Student: How can a binder grip an exposed strand edge, where backbone groups need hydrogen-bond partners amid charged and oily side chains? The target is a 4Fe-4S Mo/W bis-MGD-type domain-containing protein from Eubacteriales: MVRSMKRELTCIVCPMGCDLTAEIENGQVVSVTGNTCPRGAKYAEQECVHPERVLTTTAVTEDGGVLPVRTDSTVPREKLFDCMAEVNRQKVRLPITVGTVIIEHIAGTEANLIAAKNMERGK

The starting minibinder has 71 residues: SDYKEVLKEMDLEKFSKEELEELIDLLEAIAEAPFGAPNEDIFIAGDIYTFKNKEMAEKVLKEAKKALEAS

Tutor: Every structure and binding outcome here is predicted, with none measured. The binder's first strand pairs with the target's backbone at Val54 and Thr56, while its second helix lies against target Thr56 to Thr58, Val66 and Pro68. Each candidate modifies the current lead, initially this design. Residues are the binder's unless assigned to the target.

Student: Is D41K good or bad for binding?

Tutor: Bad, by prediction. Asp41, on the first strand, forms salt bridges with target Arg53 and Arg77. Lysine probably turns that attraction into repulsion, and no reliable binding arrangement emerges.

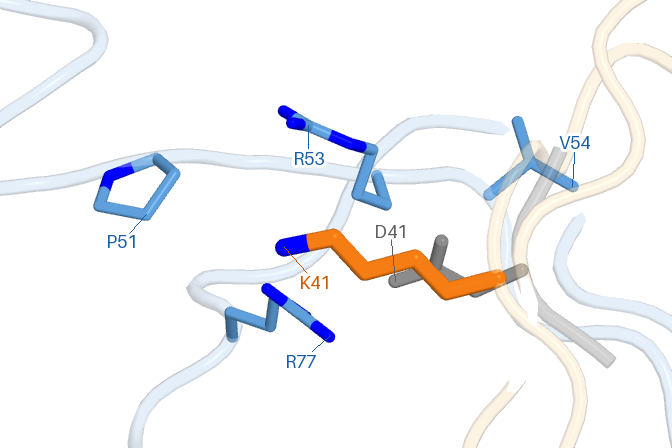
D41K overlaid on the earlier pose near target Arg53 and Arg77, with the old side chain gray, the new orange and target residues blue. Dashes in these pictures mark polar contacts in a single prediction; the description keeps to bonds found in a majority of the models.

Student: Is L26F+F35W harmful or helpful to the complex?

Tutor: Harmful, as modelled. Helical Leu26 rests against target Thr56 to Thr58 and Pro68, and loop residue Phe35 against target Arg70 and Ile114. Docking becomes uncertain; the larger side chains may not fit, but neither can be singled out.

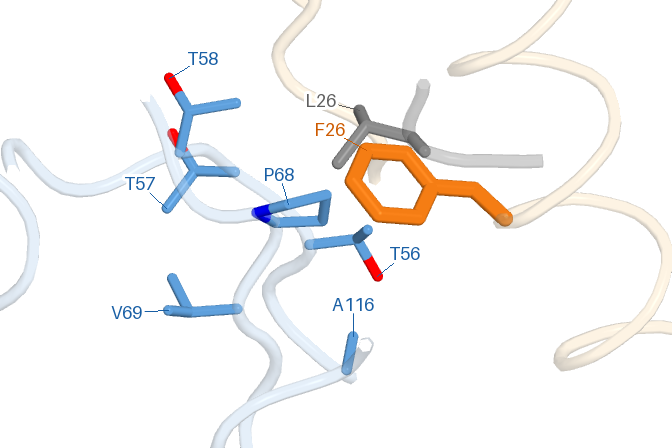
L26F beside target Thr56, Thr57, Thr58 and Pro68.

Student: Where does F35G stand relative to the current lead?

Tutor: About level in predicted binding, so the lead stays. Glycine gives up the ring's contacts, while Asn39 gains one with target Arg53, perhaps compensating.

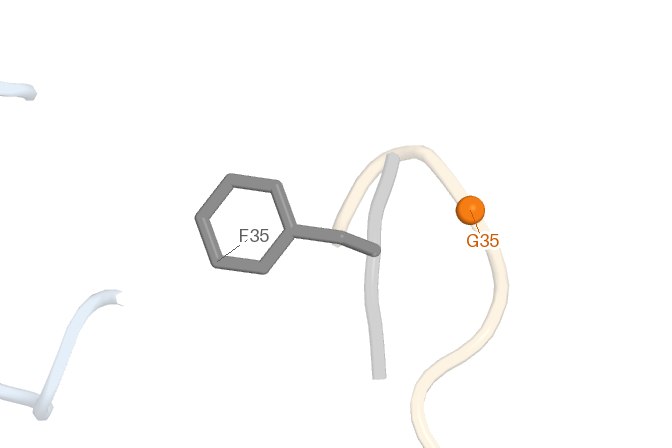
F35G with the old binder overlaid on the new pose and no target residue near enough to draw.

Student: Does G36E+E40D damage binding?

Tutor: It doesn't; predicted binding improves greatly, and this becomes the lead. On the first strand, Asp40 keeps glutamate's contacts with target Val54 and Thr56 and adds a salt bridge to target Arg70. The binder shifts: Asn39 meets target Arg53 and pairs with target Val54's backbone, while Asp41 loses target Arg77. The shorter acid may seat the strand better, though Glu36, without lasting target contact in its loop, could also contribute.

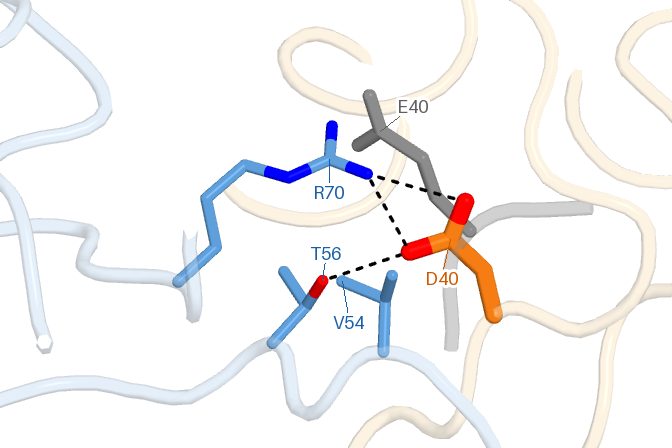
E40D beside target Val54, Thr56 and Arg70.

Student: Good or bad for binding: N39K+D40R?

Tutor: Very bad, in the prediction, with no dependable pose. Both positions lie on the pairing strand, and Arg40 would put a positive charge where aspartate attracts target Arg70.

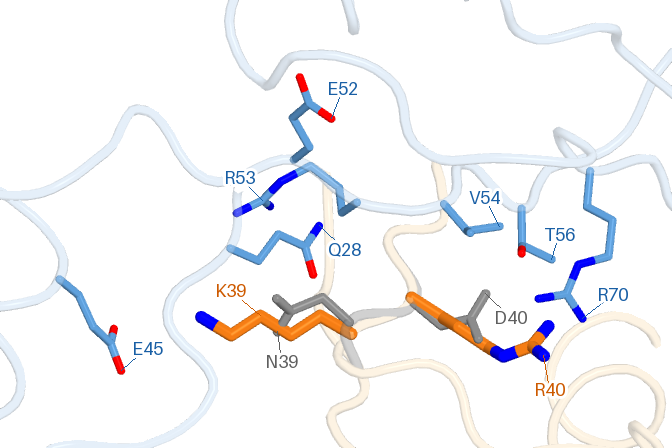
N39K+D40R overlaid on the earlier pose near target Arg53, Val54 and Arg70.

Student: Does E22I+I42D help or harm the complex?

Tutor: It is predicted to harm it severely. Helical Glu22 touches target Thr58 and Val66, and strand residue Ile42 touches target Thr56. The candidate cannot be placed confidently; burying a charge at position 42 is one possible cause.

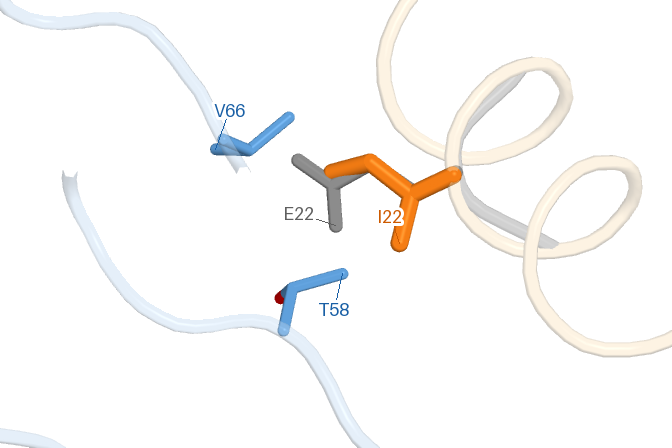
E22I overlaid on the earlier pose near target Thr58 and Val66.

Student: Where does D40R alone stand?

Tutor: Far behind the lead in modelled binding, without a credible pose. This replacement suffices to do the damage, plausibly by exchanging the salt bridge to target Arg70 for repulsion.

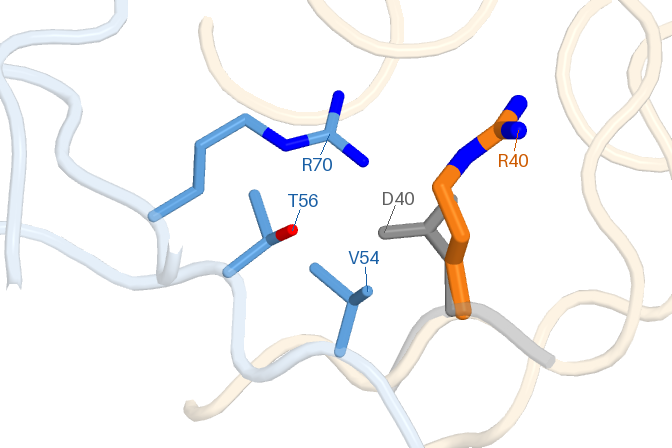
D40R overlaid on the earlier pose near target Val54, Thr56 and Arg70.

Student: Assess whether F35Y damages binding.

Tutor: It does; predicted binding suffers. Tyrosine still lies against target Arg70 and even adds a hydrogen bond to it, so the contacts don't explain the decline.

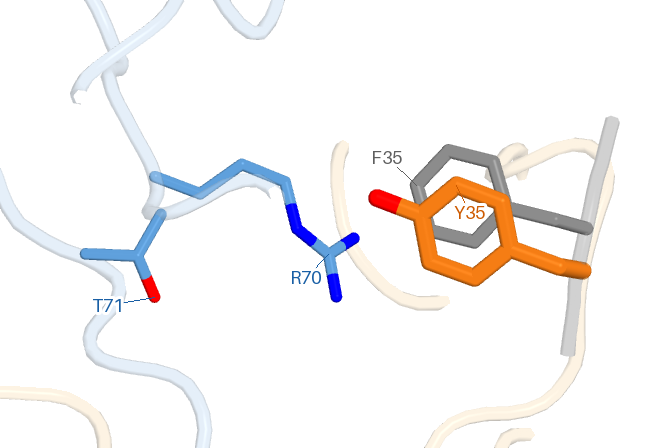
F35Y beside target Arg70 and Thr71.

Student: Is N39W+D40R good or bad?

Tutor: Very bad for computed binding. The strand's hold on target Arg53, Val54 and Arg70 is no longer assured. D40R is damaging alone, so this says little about tryptophan.

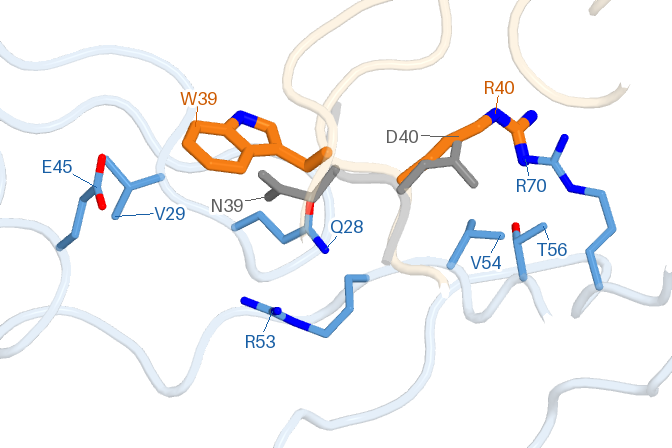
N39W+D40R overlaid on the earlier pose near target Gln28, Arg53 and Arg70.

Student: Is L26M+I42H harmful or helpful?

Tutor: Very harmful, by prediction. Leu26 and Ile42 both contact target Thr56, and the candidate finds no convincing fit. Flexible methionine, more polar histidine or both may disrupt that packing.

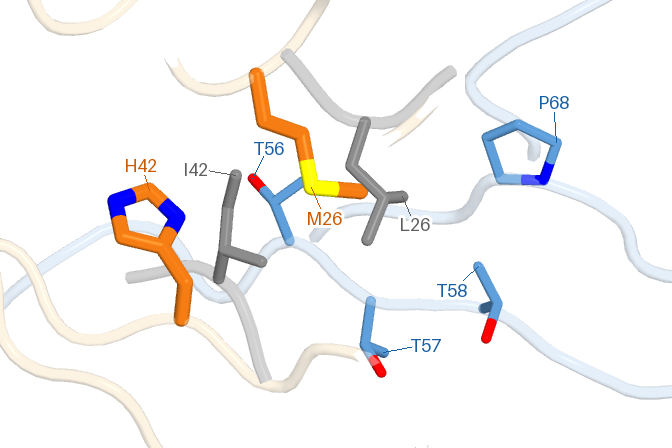
L26M+I42H beside target Thr56, Thr57, Thr58 and Pro68.

Student: How does N39K alone compare with the current lead?

Tutor: Ahead in predicted binding, so it is carried forward. Lysine keeps the backbone bond to target Val54 and the packing against target Arg53, despite their like charges. Meanwhile Glu28 loses its salt bridge to target Lys117, and Asp40 its contacts with target Val54 and Thr56. These contacts leave the gain unexplained, but the result points to D40R as the problem in N39K+D40R.

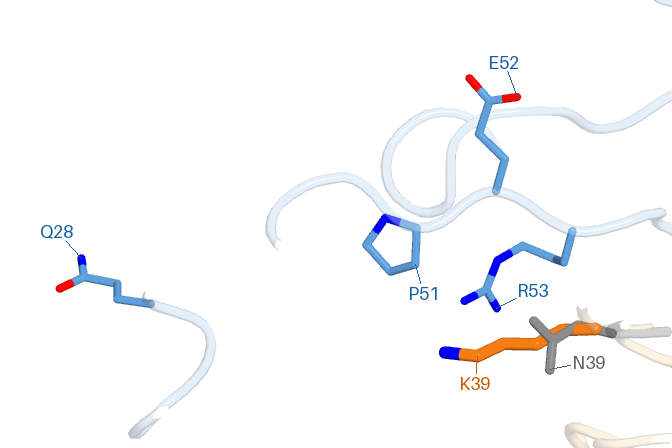
N39K beside target Gln28, Glu52 and Arg53.

Student: Does L26H+F43H damage binding?

Tutor: It does; modelled binding suffers greatly, and placement becomes unreliable. Leu26 covers the patch around target Pro68, while Phe43, on the first strand, nestles against target Phe81 and Met84. Histidine is probably too polar for one or both sites.

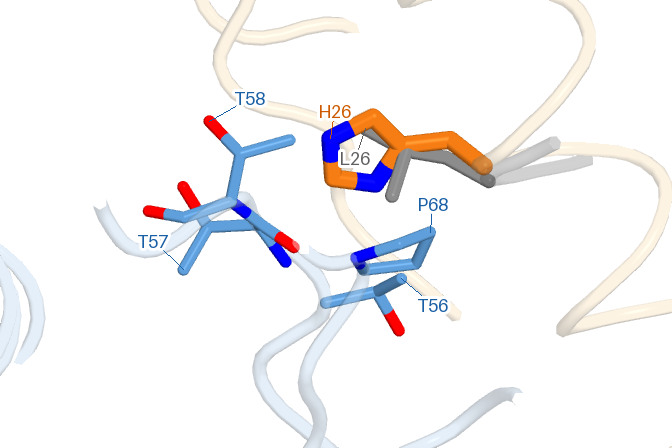
L26H beside target Thr56, Thr57, Thr58 and Pro68.

Student: Good or bad: D41N+F43Y?

Tutor: Very bad, as predicted. Backbone pairing and packing persist, and Glu28 and Asp40 recover their lost contacts, but neutral Asn41 forfeits the salt bridge to target Arg53. Tyr43 also brings a hydroxyl to an oily patch. Either could be costly.

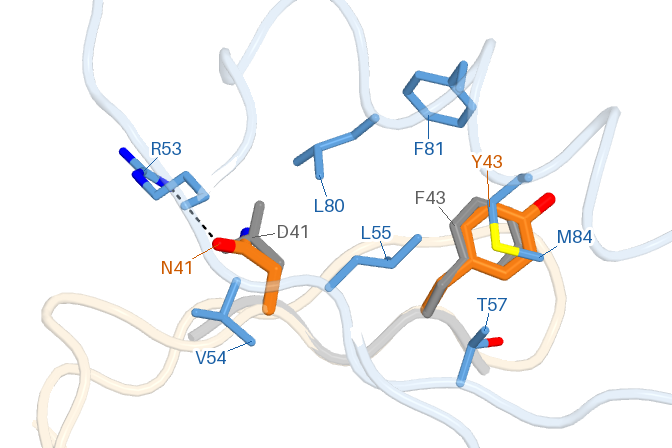
D41N+F43Y beside target Arg53, Leu80, Phe81 and Met84.

Student: Is A31I+A45L harmful or helpful?

Tutor: Very helpful in the model, making this the lead. Neither position 31, in the second helix, nor 45, in a loop, steadily touches the target before or after, though Phe35 gains contact with target Asp72. The larger hydrophobic side chains may brace the binder's fold, but their separate effects are unknown.

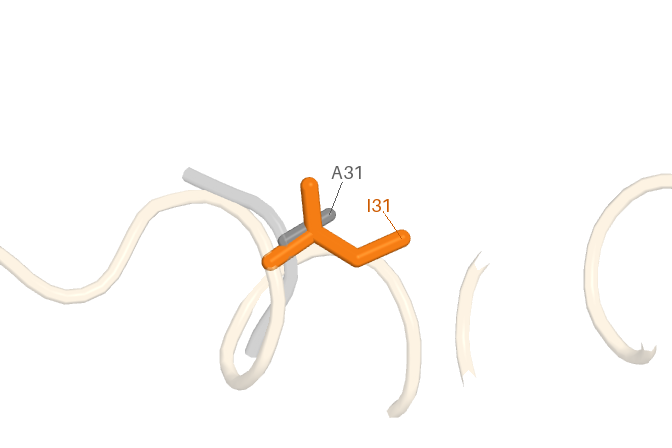
A31I, with no target residue near enough to draw.

Student: Where does A29V+F35N stand?

Tutor: Far behind the lead, by prediction. In the helix, Val29 presses against target Thr56 and Ala116, which alanine only grazes, while Asn35 loses the ring's contacts with target Val54, Arg70 and Asp72. Glu22 trades target Val66 for target Thr58, and Asp25 leaves target Pro68. Since F35G is tolerated in the starting design, valine nudging the helix may matter as well as the missing ring.

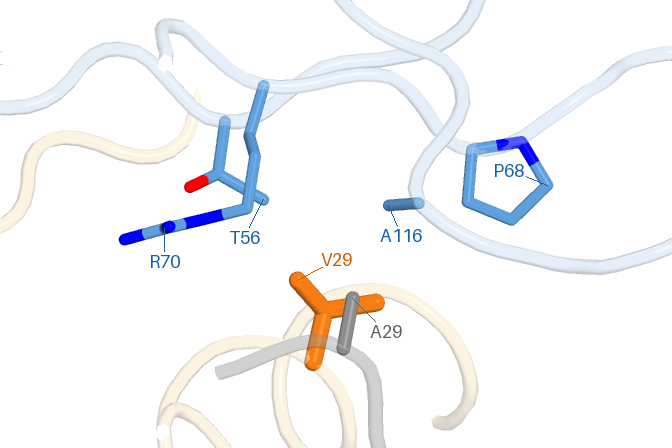
A29V beside target Thr56, Pro68, Arg70 and Ala116.

Student: Assess whether E22R+I30E damages binding.

Tutor: It does; expected binding falls sharply, with no trustworthy pose. Glu22 rests on target Val66, and Ile30 just brushes target Thr56. Reversing one charge and introducing another may unsettle this helix.

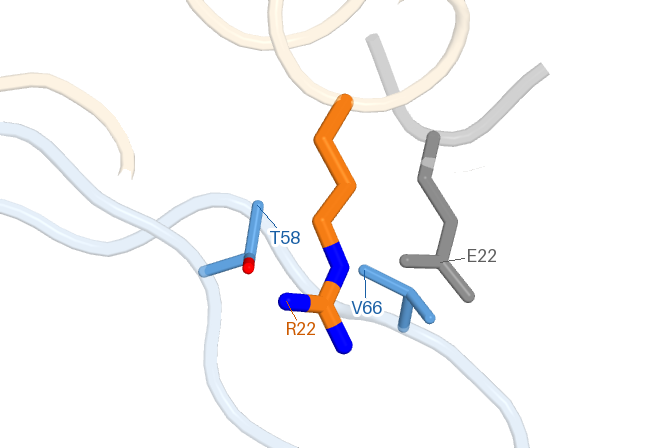
E22R beside target Thr58 and Val66.

Student: Is F43Y alone good or bad?

Tutor: Very bad for predicted binding. Tyrosine keeps the backbone bonds and the packing against target Phe81 and Met84, though Phe35 loses target Asp72. The likely cost is a hydroxyl in nonpolar surroundings, which could also account for D41N+F43Y.

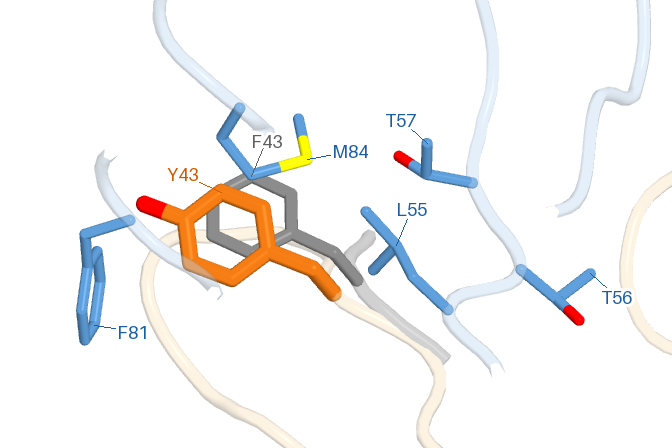
F43Y beside target Leu55, Phe81 and Met84.

Student: Which design is best overall?

Tutor: The one carrying A31I+G36E+N39K+E40D+A45L, predicted to bind far better than the start: SDYKEVLKEMDLEKFSKEELEELIDLLEAIIEAPFEAPKDDIFILGDIYTFKNKEMAEKVLKEAKKALEAS

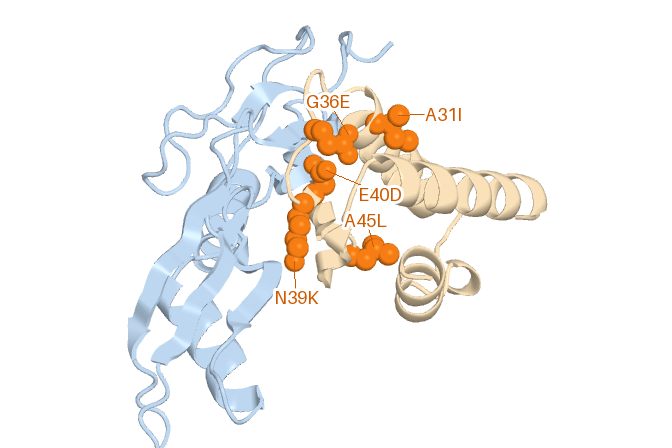
The final complex, with the target pale blue, the binder pale orange and changed side chains as orange spheres.

Student: What does this target want from a binder?

Tutor: The predictions favor a strand whose positions 39, 41 and 43 pair with the target's backbone at Val54 and Thr56. They favor lysine over asparagine at 39, aspartates at 40 and 41 near the target's arginines, and phenylalanine at 43 against target Phe81 and Met84, with Ile48 alongside. The preferred design also keeps Leu26 and Ile42 hydrophobic, Ala29 small and Phe35 against target Arg70, with larger hydrophobic residues at 31 and 45, although that evidence comes mostly from paired replacements. The predictions argue against positive charge at 40 or 41, tyrosine at 35 or 43 and, more tentatively, polar side chains at 26, 30 or 42.